# Side-chain preferences of a minibinder designed against RecR

The target was recombination protein RecR from Prochlorococcus marinus, a member of a bacterial family involved in recombinational DNA repair. The binder was a helical miniprotein of 66 residues.

Target sequence: MIDQFERLPGIGPRTAQRLALHLLRQPEDQIRAFAEALLAARSQVGQCQTCFHLSAEPLCDICRDGTRCDQLLCVVADSRDLLALERTREYKGRYHVLGGLISPMDGIGPDMLQIPSLIQRVDRDGISEVILALTPSVEGDTTSLYLARLLKPFTQVSRIAYGLPVGSELEYADEVTLTRALEGRRAMQ

Starting binder sequence: GEEEEELKELIELLAEKYGSTAVATAVAALLFIGLDLKEIIEALKYVRDNGDIPEAIERWKDAAEQ

Modelled complex:
Amino acid sequence: MIDQFERLPGIGPRTAQRLALHLLRQPEDQIRAFAEALLAARSQVGQCQTCFHLSAEPLCDICRDGTRCDQLLCVVADSRDLLALERTREYKGRYHVLGGLISPMDGIGPDMLQIPSLIQRVDRDGISEVILALTPSVEGDTTSLYLARLLKPFTQVSRIAYGLPVGSELEYADEVTLTRALEGRRAMQ
Amino acid sequence: GEEEEELKELIELLAEKYGSTAVATAVAALLFIGLDLKEIIEALKYVRDNGDIPEAIERWKDAAEQ
């Protein structure tokens, strides 16, 4: 048990022991319910056939939602980023989940990601705008630049704006954050 | 293995020296002209040793098109 918890990201030996001892104090039916939920999720959750978001069904709730704008496509690295954008309740288009970022360090090239399917989807469905919502890192920038170049013949390509957090102060922002905020500046209308 | 660790150190060194945007631009350009990941790593090693990202892109662009 402890060894299994230690395999999880961000869980060290002491946290793993604390979790294991907590579970052993619980009633056996609670432990059974927890184990069954893990197994059920692992066996029932796959990928949406259209956008590759985690889904228990062939099409995820977003892809089935007829109220969504079907001309606007937001590209994210994984389902966590999709869920973060959904929590705003401000985005009314659909998504495409790449499953990662291009990374020479990790041996991840474009053909290992949902990039060919993205190109086909943009062309097939007549997408009018692709919004790149990828982390501002070497990998995220690499993937964004690569995708923008591939997609521009087919559609408008934009990138999510990077700025200072609401309520933050300039003196506490790091150099990378300030640089990207300045690069993303807009003219006042 | 040891190559992966060496590659991580290479990317980090270049990003510290030239900025993450410059490194990302170089990698994306090399991918677009058809280099595989191994060839891209060799081009980045050339930049580490010679200090010129545009020159490395031109050098490897010609090789890739051959």

The site on RecR was mostly helical. One part comprised P104, M105 and P110, with the loop residues I102 and G107. Another ran along a helix through V138, D141, T142, L145, Y146, R149 and L150, mixing nonpolar surface with polar and charged groups, and R180 completed the site.

All structures and binding outcomes described here were predicted by computation, and none was measured. In each round, a script changed the running best, and the resulting variant was compared with it.

## Helix 2 of the binder

In round 1, the V27->H variant was predicted to bind the target less well than the starting design. Neither could be placed on RecR with confidence, so no contact could account for the difference, and V27 was retained.

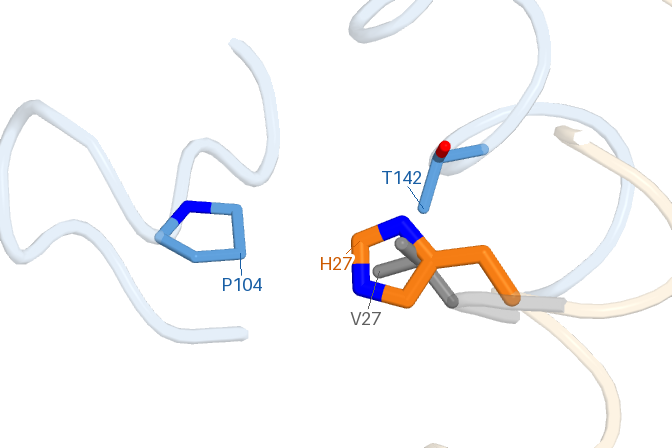
V27->H near target residues P104 and T142, with the old side chain in gray, the new one in orange and the target's residues in blue. Dashes in these pictures mark polar contacts in a single prediction; only those that persist from model to model count as bonds in the text.

Round 2 made the change F32->E, and the computed affinity decreased relative to the running best. An aromatic ring had given way to a carboxylate, which is costly to bury. With the position of the binder still unresolved, that cost was only a possible explanation, and the change was dropped.

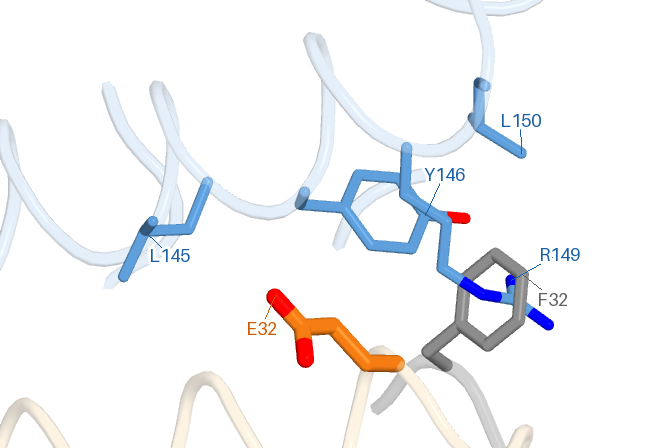
F32->E beside target residues L145, Y146, R149 and L150.

With T25->V in round 3, the modelled binder held the target less firmly. Valine resembles threonine in shape but has a methyl group in place of the hydroxyl. Again there was no reliable complex to interpret, and the starting design remained the running best.

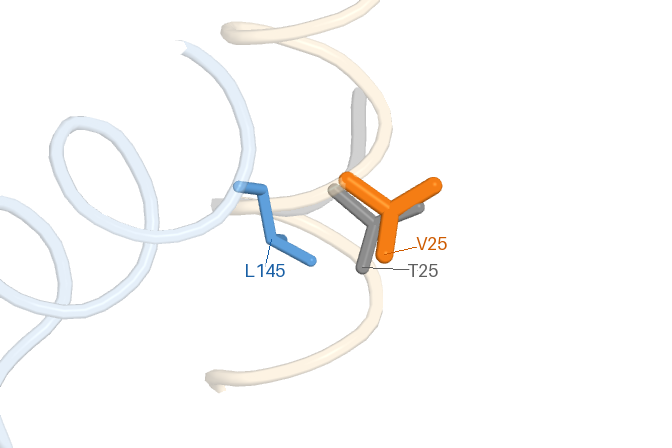
T25->V beside target residue L145.

For S20->N/T25->E/V27->L in round 4, the computation gave far tighter binding. The binder now took up a defined position, with N20 against target V138, E25 against target L145 and L27 against target T142. Each new side chain was longer than its predecessor, which may have helped helix 2 reach the target helix; even glutamate has methylene groups that can lie against a leucine. The gain could not be assigned to any one change, and all three were carried forward.

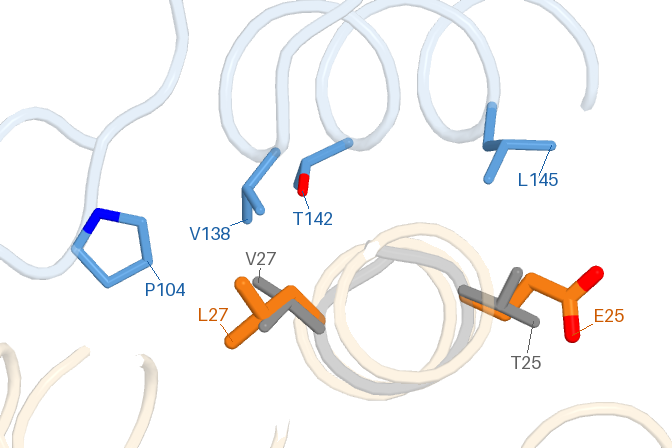
V27->L and T25->E among target residues P104, V138, T142 and L145.

Round 5 introduced E25->Y, and the prediction was that this probably made a poorer binder than the running best. Tyrosine lay against target L145, as glutamate had. Elsewhere, the backbone of binder residues A63, A64 and E65 gained hydrogen bonds to target R149, while binder L7 and L37 lost their contacts with target M105 and P104, respectively. The bulky ring may have shifted the binder away from that nonpolar patch. E25 was kept.

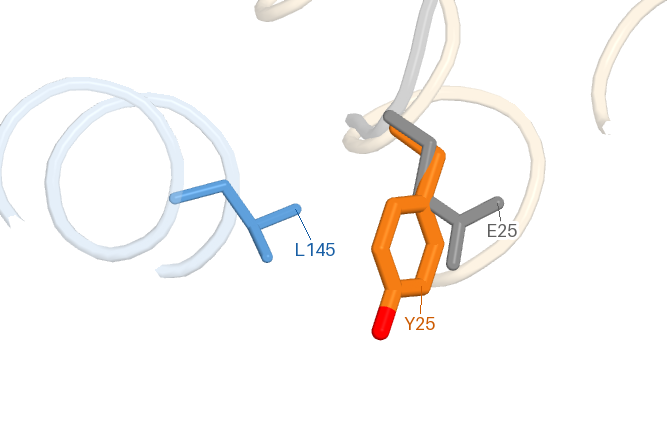
E25->Y next to target residue L145.

The N20->S/A24->P/L31->F variant of round 6 was predicted to bind about as well as the running best. Binder L31 had touched target Y146, and F31 also reached I102, P104 and P110, while P24 preserved alanine's contact with target D141. However, the shorter S20 lost target V138, and binder E4 and I11 came away from target M105. The gains and losses may have cancelled, and none of these changes was adopted.

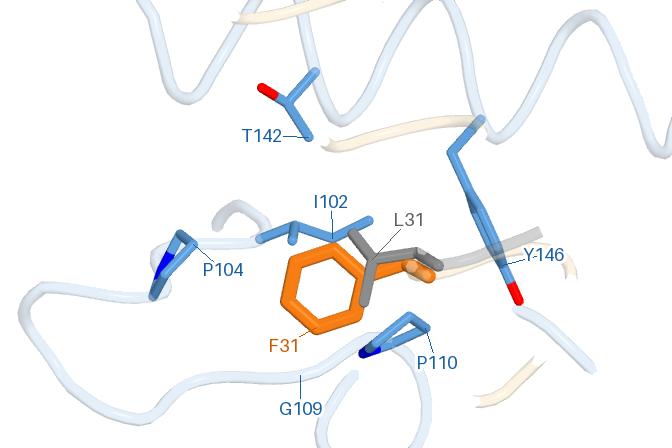
L31->F among target residues I102, P104, G109, P110, T142 and Y146.

## Helix 1 and the patch around target M105

Round 7 made the change E4->Q, and the predicted affinity increased slightly. Both side chains rested on target M105. Since glutamine is about the size of glutamate but uncharged, a reasonable inference was that a neutral group sat more comfortably beside the nonpolar methionine. Q4 became part of the running best.

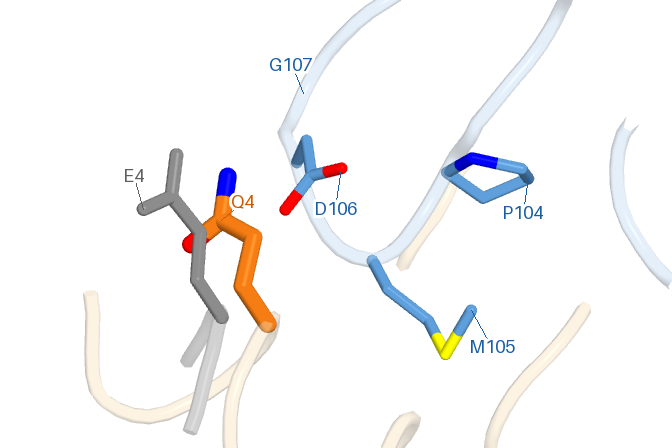
E4->Q beside target residues P104, M105, D106 and G107.

With E12->K/E16->R in round 8, the binder was expected to hold the target less firmly. Neither position made a persistent contact with RecR before or after, so the contacts did not explain the loss. Two charge reversals could have altered long-range electrostatics or the stability of helix 1. Both glutamates stayed.

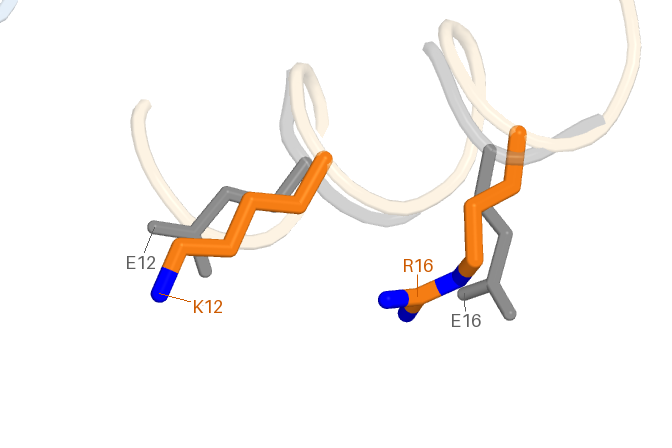
E12->K/E16->R on the binder, with no target residue near enough to be drawn.

For K8->T/L37->V in round 9, computed binding was essentially unaltered. Threonine maintained the lysine's contact with target M105, whereas the shorter valine in helix 3 no longer reached target P104. Binder T21 gained a hydrogen bond to target R180, and contact with target T142 passed from binder L27 to A24. The rearrangement brought no evident net benefit, and the variant was set aside.

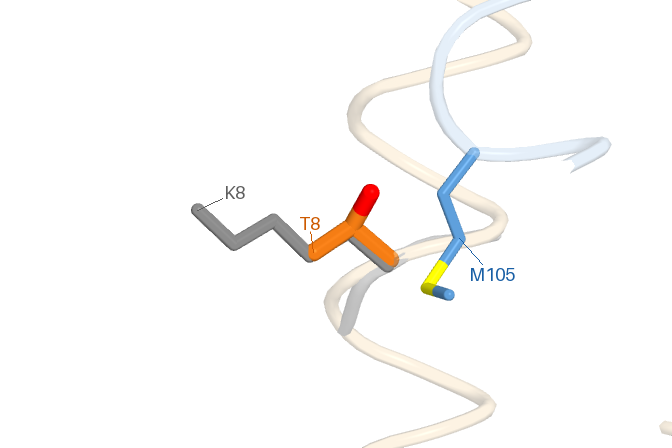
K8->T next to target residue M105.

## The surface around target Y146 and R149

Round 10 placed F32->Y/I33->Y in helix 2, giving a slightly better predicted binder than the running best. F32 had lain against target R149 and L150, and Y32 extended that contact to Y146. Y33 only grazed target R149, where isoleucine had made no lasting contact. Binder A24 also gained target T142, while E25 lost target L145. Tyrosine, an aromatic ring with a polar tip, plausibly suited this mixed surface, although the two changes were not tested separately. Both were carried forward.

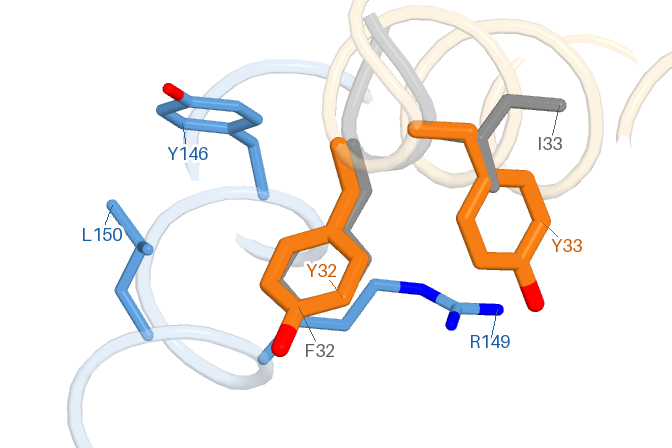
F32->Y/I33->Y beside target residues Y146, R149 and L150.

In round 11, the A28->Q variant was predicted to bind less well. The alanine methyl group had nestled among target T142, L145 and Y146. Glutamine kept the latter two and formed a hydrogen bond to target R149, but lost T142. Binder L31 moved from target Y146 to P104, while binder I11 and E25 picked up target V138 and L145, respectively. The longer side chain seemed to disturb a close fit between the helices, at a cost that the new contacts did not repay. A28 was retained.

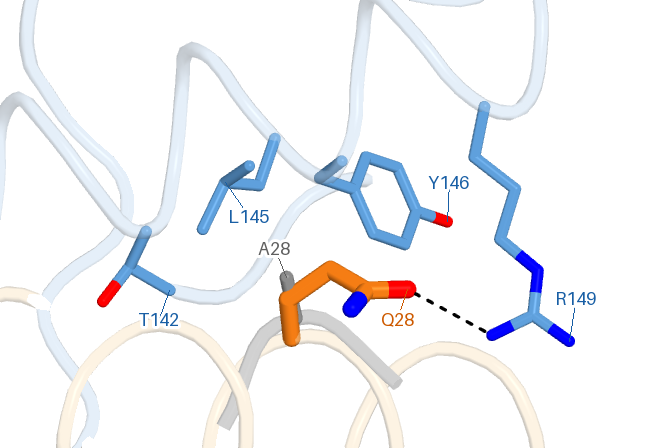
A28->Q among target residues T142, L145, Y146 and R149.

## Helix 3 and the periphery

Round 12 made the change K38->R in helix 3, and the modelled affinity increased slightly relative to the running best. The positive charge was conserved, and neither residue engaged RecR consistently, leaving the gain unexplained by contacts. R38 was kept.

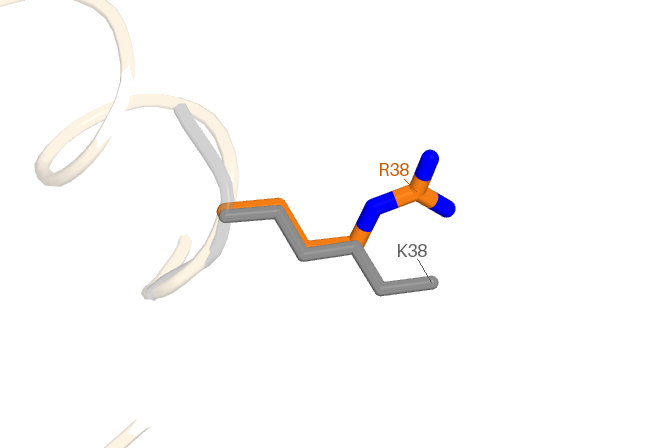
K38->R on the binder, with no target residue within drawing distance.

With E2->P/L37->K in round 13, the binder was predicted to hold the target about as firmly as before. Position 2 had no stable target contact in either form, and lysine gave up the marginal contact of L37 with target P104. Binder Q4 gained hydrogen bonds to the backbone of target P104 and M105, and binder L27 met P104. As in round 9, new hydrogen bonds came without a clear improvement, and the changes were not taken up.

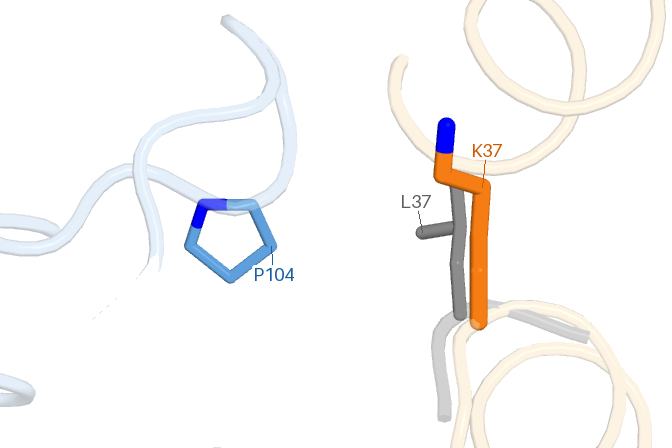
L37->K near target residue P104.

## The face formed by helices 1 and 2

For L7->M/Y32->I in round 14, the computation gave far weaker binding. Both positions kept their partners: M7 touched target P104 and M105, and I32 touched target Y146, R149 and L150. Binder Q4 gained contact with target D106, including a hydrogen bond to its backbone, and binder I11 reached target P104, but A24 and A28 both lost target T142. Replacing a flat ring with a β-branched side chain may have unseated helix 2, although the more flexible methionine could also have been responsible. The variant was discarded.

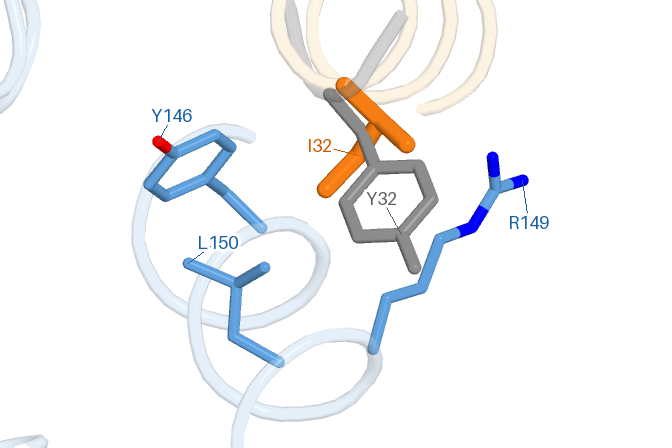
Y32->I beside target residues Y146, R149 and L150.

Round 15 placed A15->I in helix 1, giving a slightly poorer predicted binder than the running best. Alanine had made no sustained contact with RecR, whereas isoleucine reached target V138. This added nonpolar contact did not explain the decline, which might have reflected crowding or the lower helix propensity of isoleucine. A15 was retained.

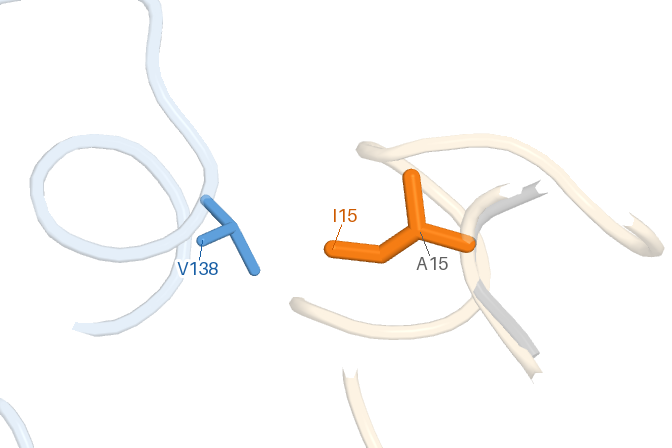
A15->I next to target residue V138.

## The interface as a whole

The best design overall was the one reached in round 12. It carried E4->Q/S20->N/T25->E/V27->L/F32->Y/I33->Y/K38->R and was predicted to bind far better than the starting design, with an interface modelled at moderate confidence.

Final binder sequence: GEEQEELKELIELLAEKYGNTAVAEALAALLYYGLDLREIIEALKYVRDNGDIPEAIERWKDAAEQ

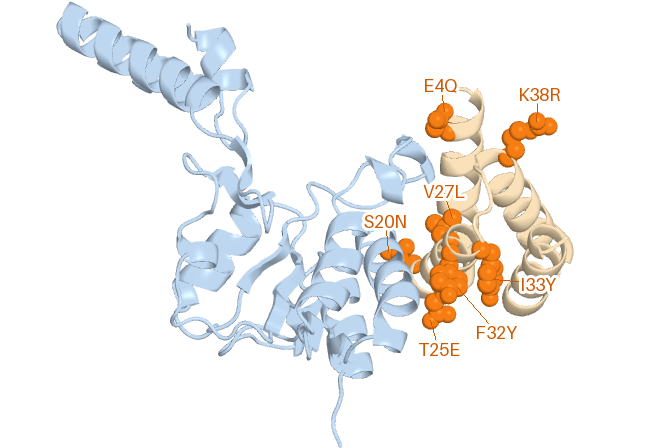
The final complex, with the target in pale blue, the binder in pale orange and the side chains that differ from the start as orange spheres.

The predictions favored an interface carried by binder helices 1 and 2. On helix 1, Q4, L7, K8 and I11 gathered around target M105, with L7 also covering P104. This patch appeared to suit aliphatic surface, and a neutral amide was slightly preferred to an acid at binder position 4.

On helix 2, N20 and E25 met target V138 and L145 in the final model. They had arrived with L27 in the largest predicted gain, so the three were supported only as a set, and L27 was not among the final contacts. A24 lay against target D141 and T142, and A28, where a small side chain was favored over glutamine, against T142, L145 and Y146. Binder L31 and Y32 supplied larger hydrophobic side chains at target Y146, with Y32 extending to R149 and L150. The results were consistent with a preference for an aromatic ring at position 32.

The predictions argued against added bulk at binder position 28, the pairs L7->M/Y32->I and E12->K/E16->R, probably tyrosine at 25 and, mildly, isoleucine at 15. In the starting design, they also disfavored histidine at 27, glutamate at 32 and valine at 25. Overall, they favored keeping helix 2 closely seated and target M105 covered over gaining further hydrogen bonds.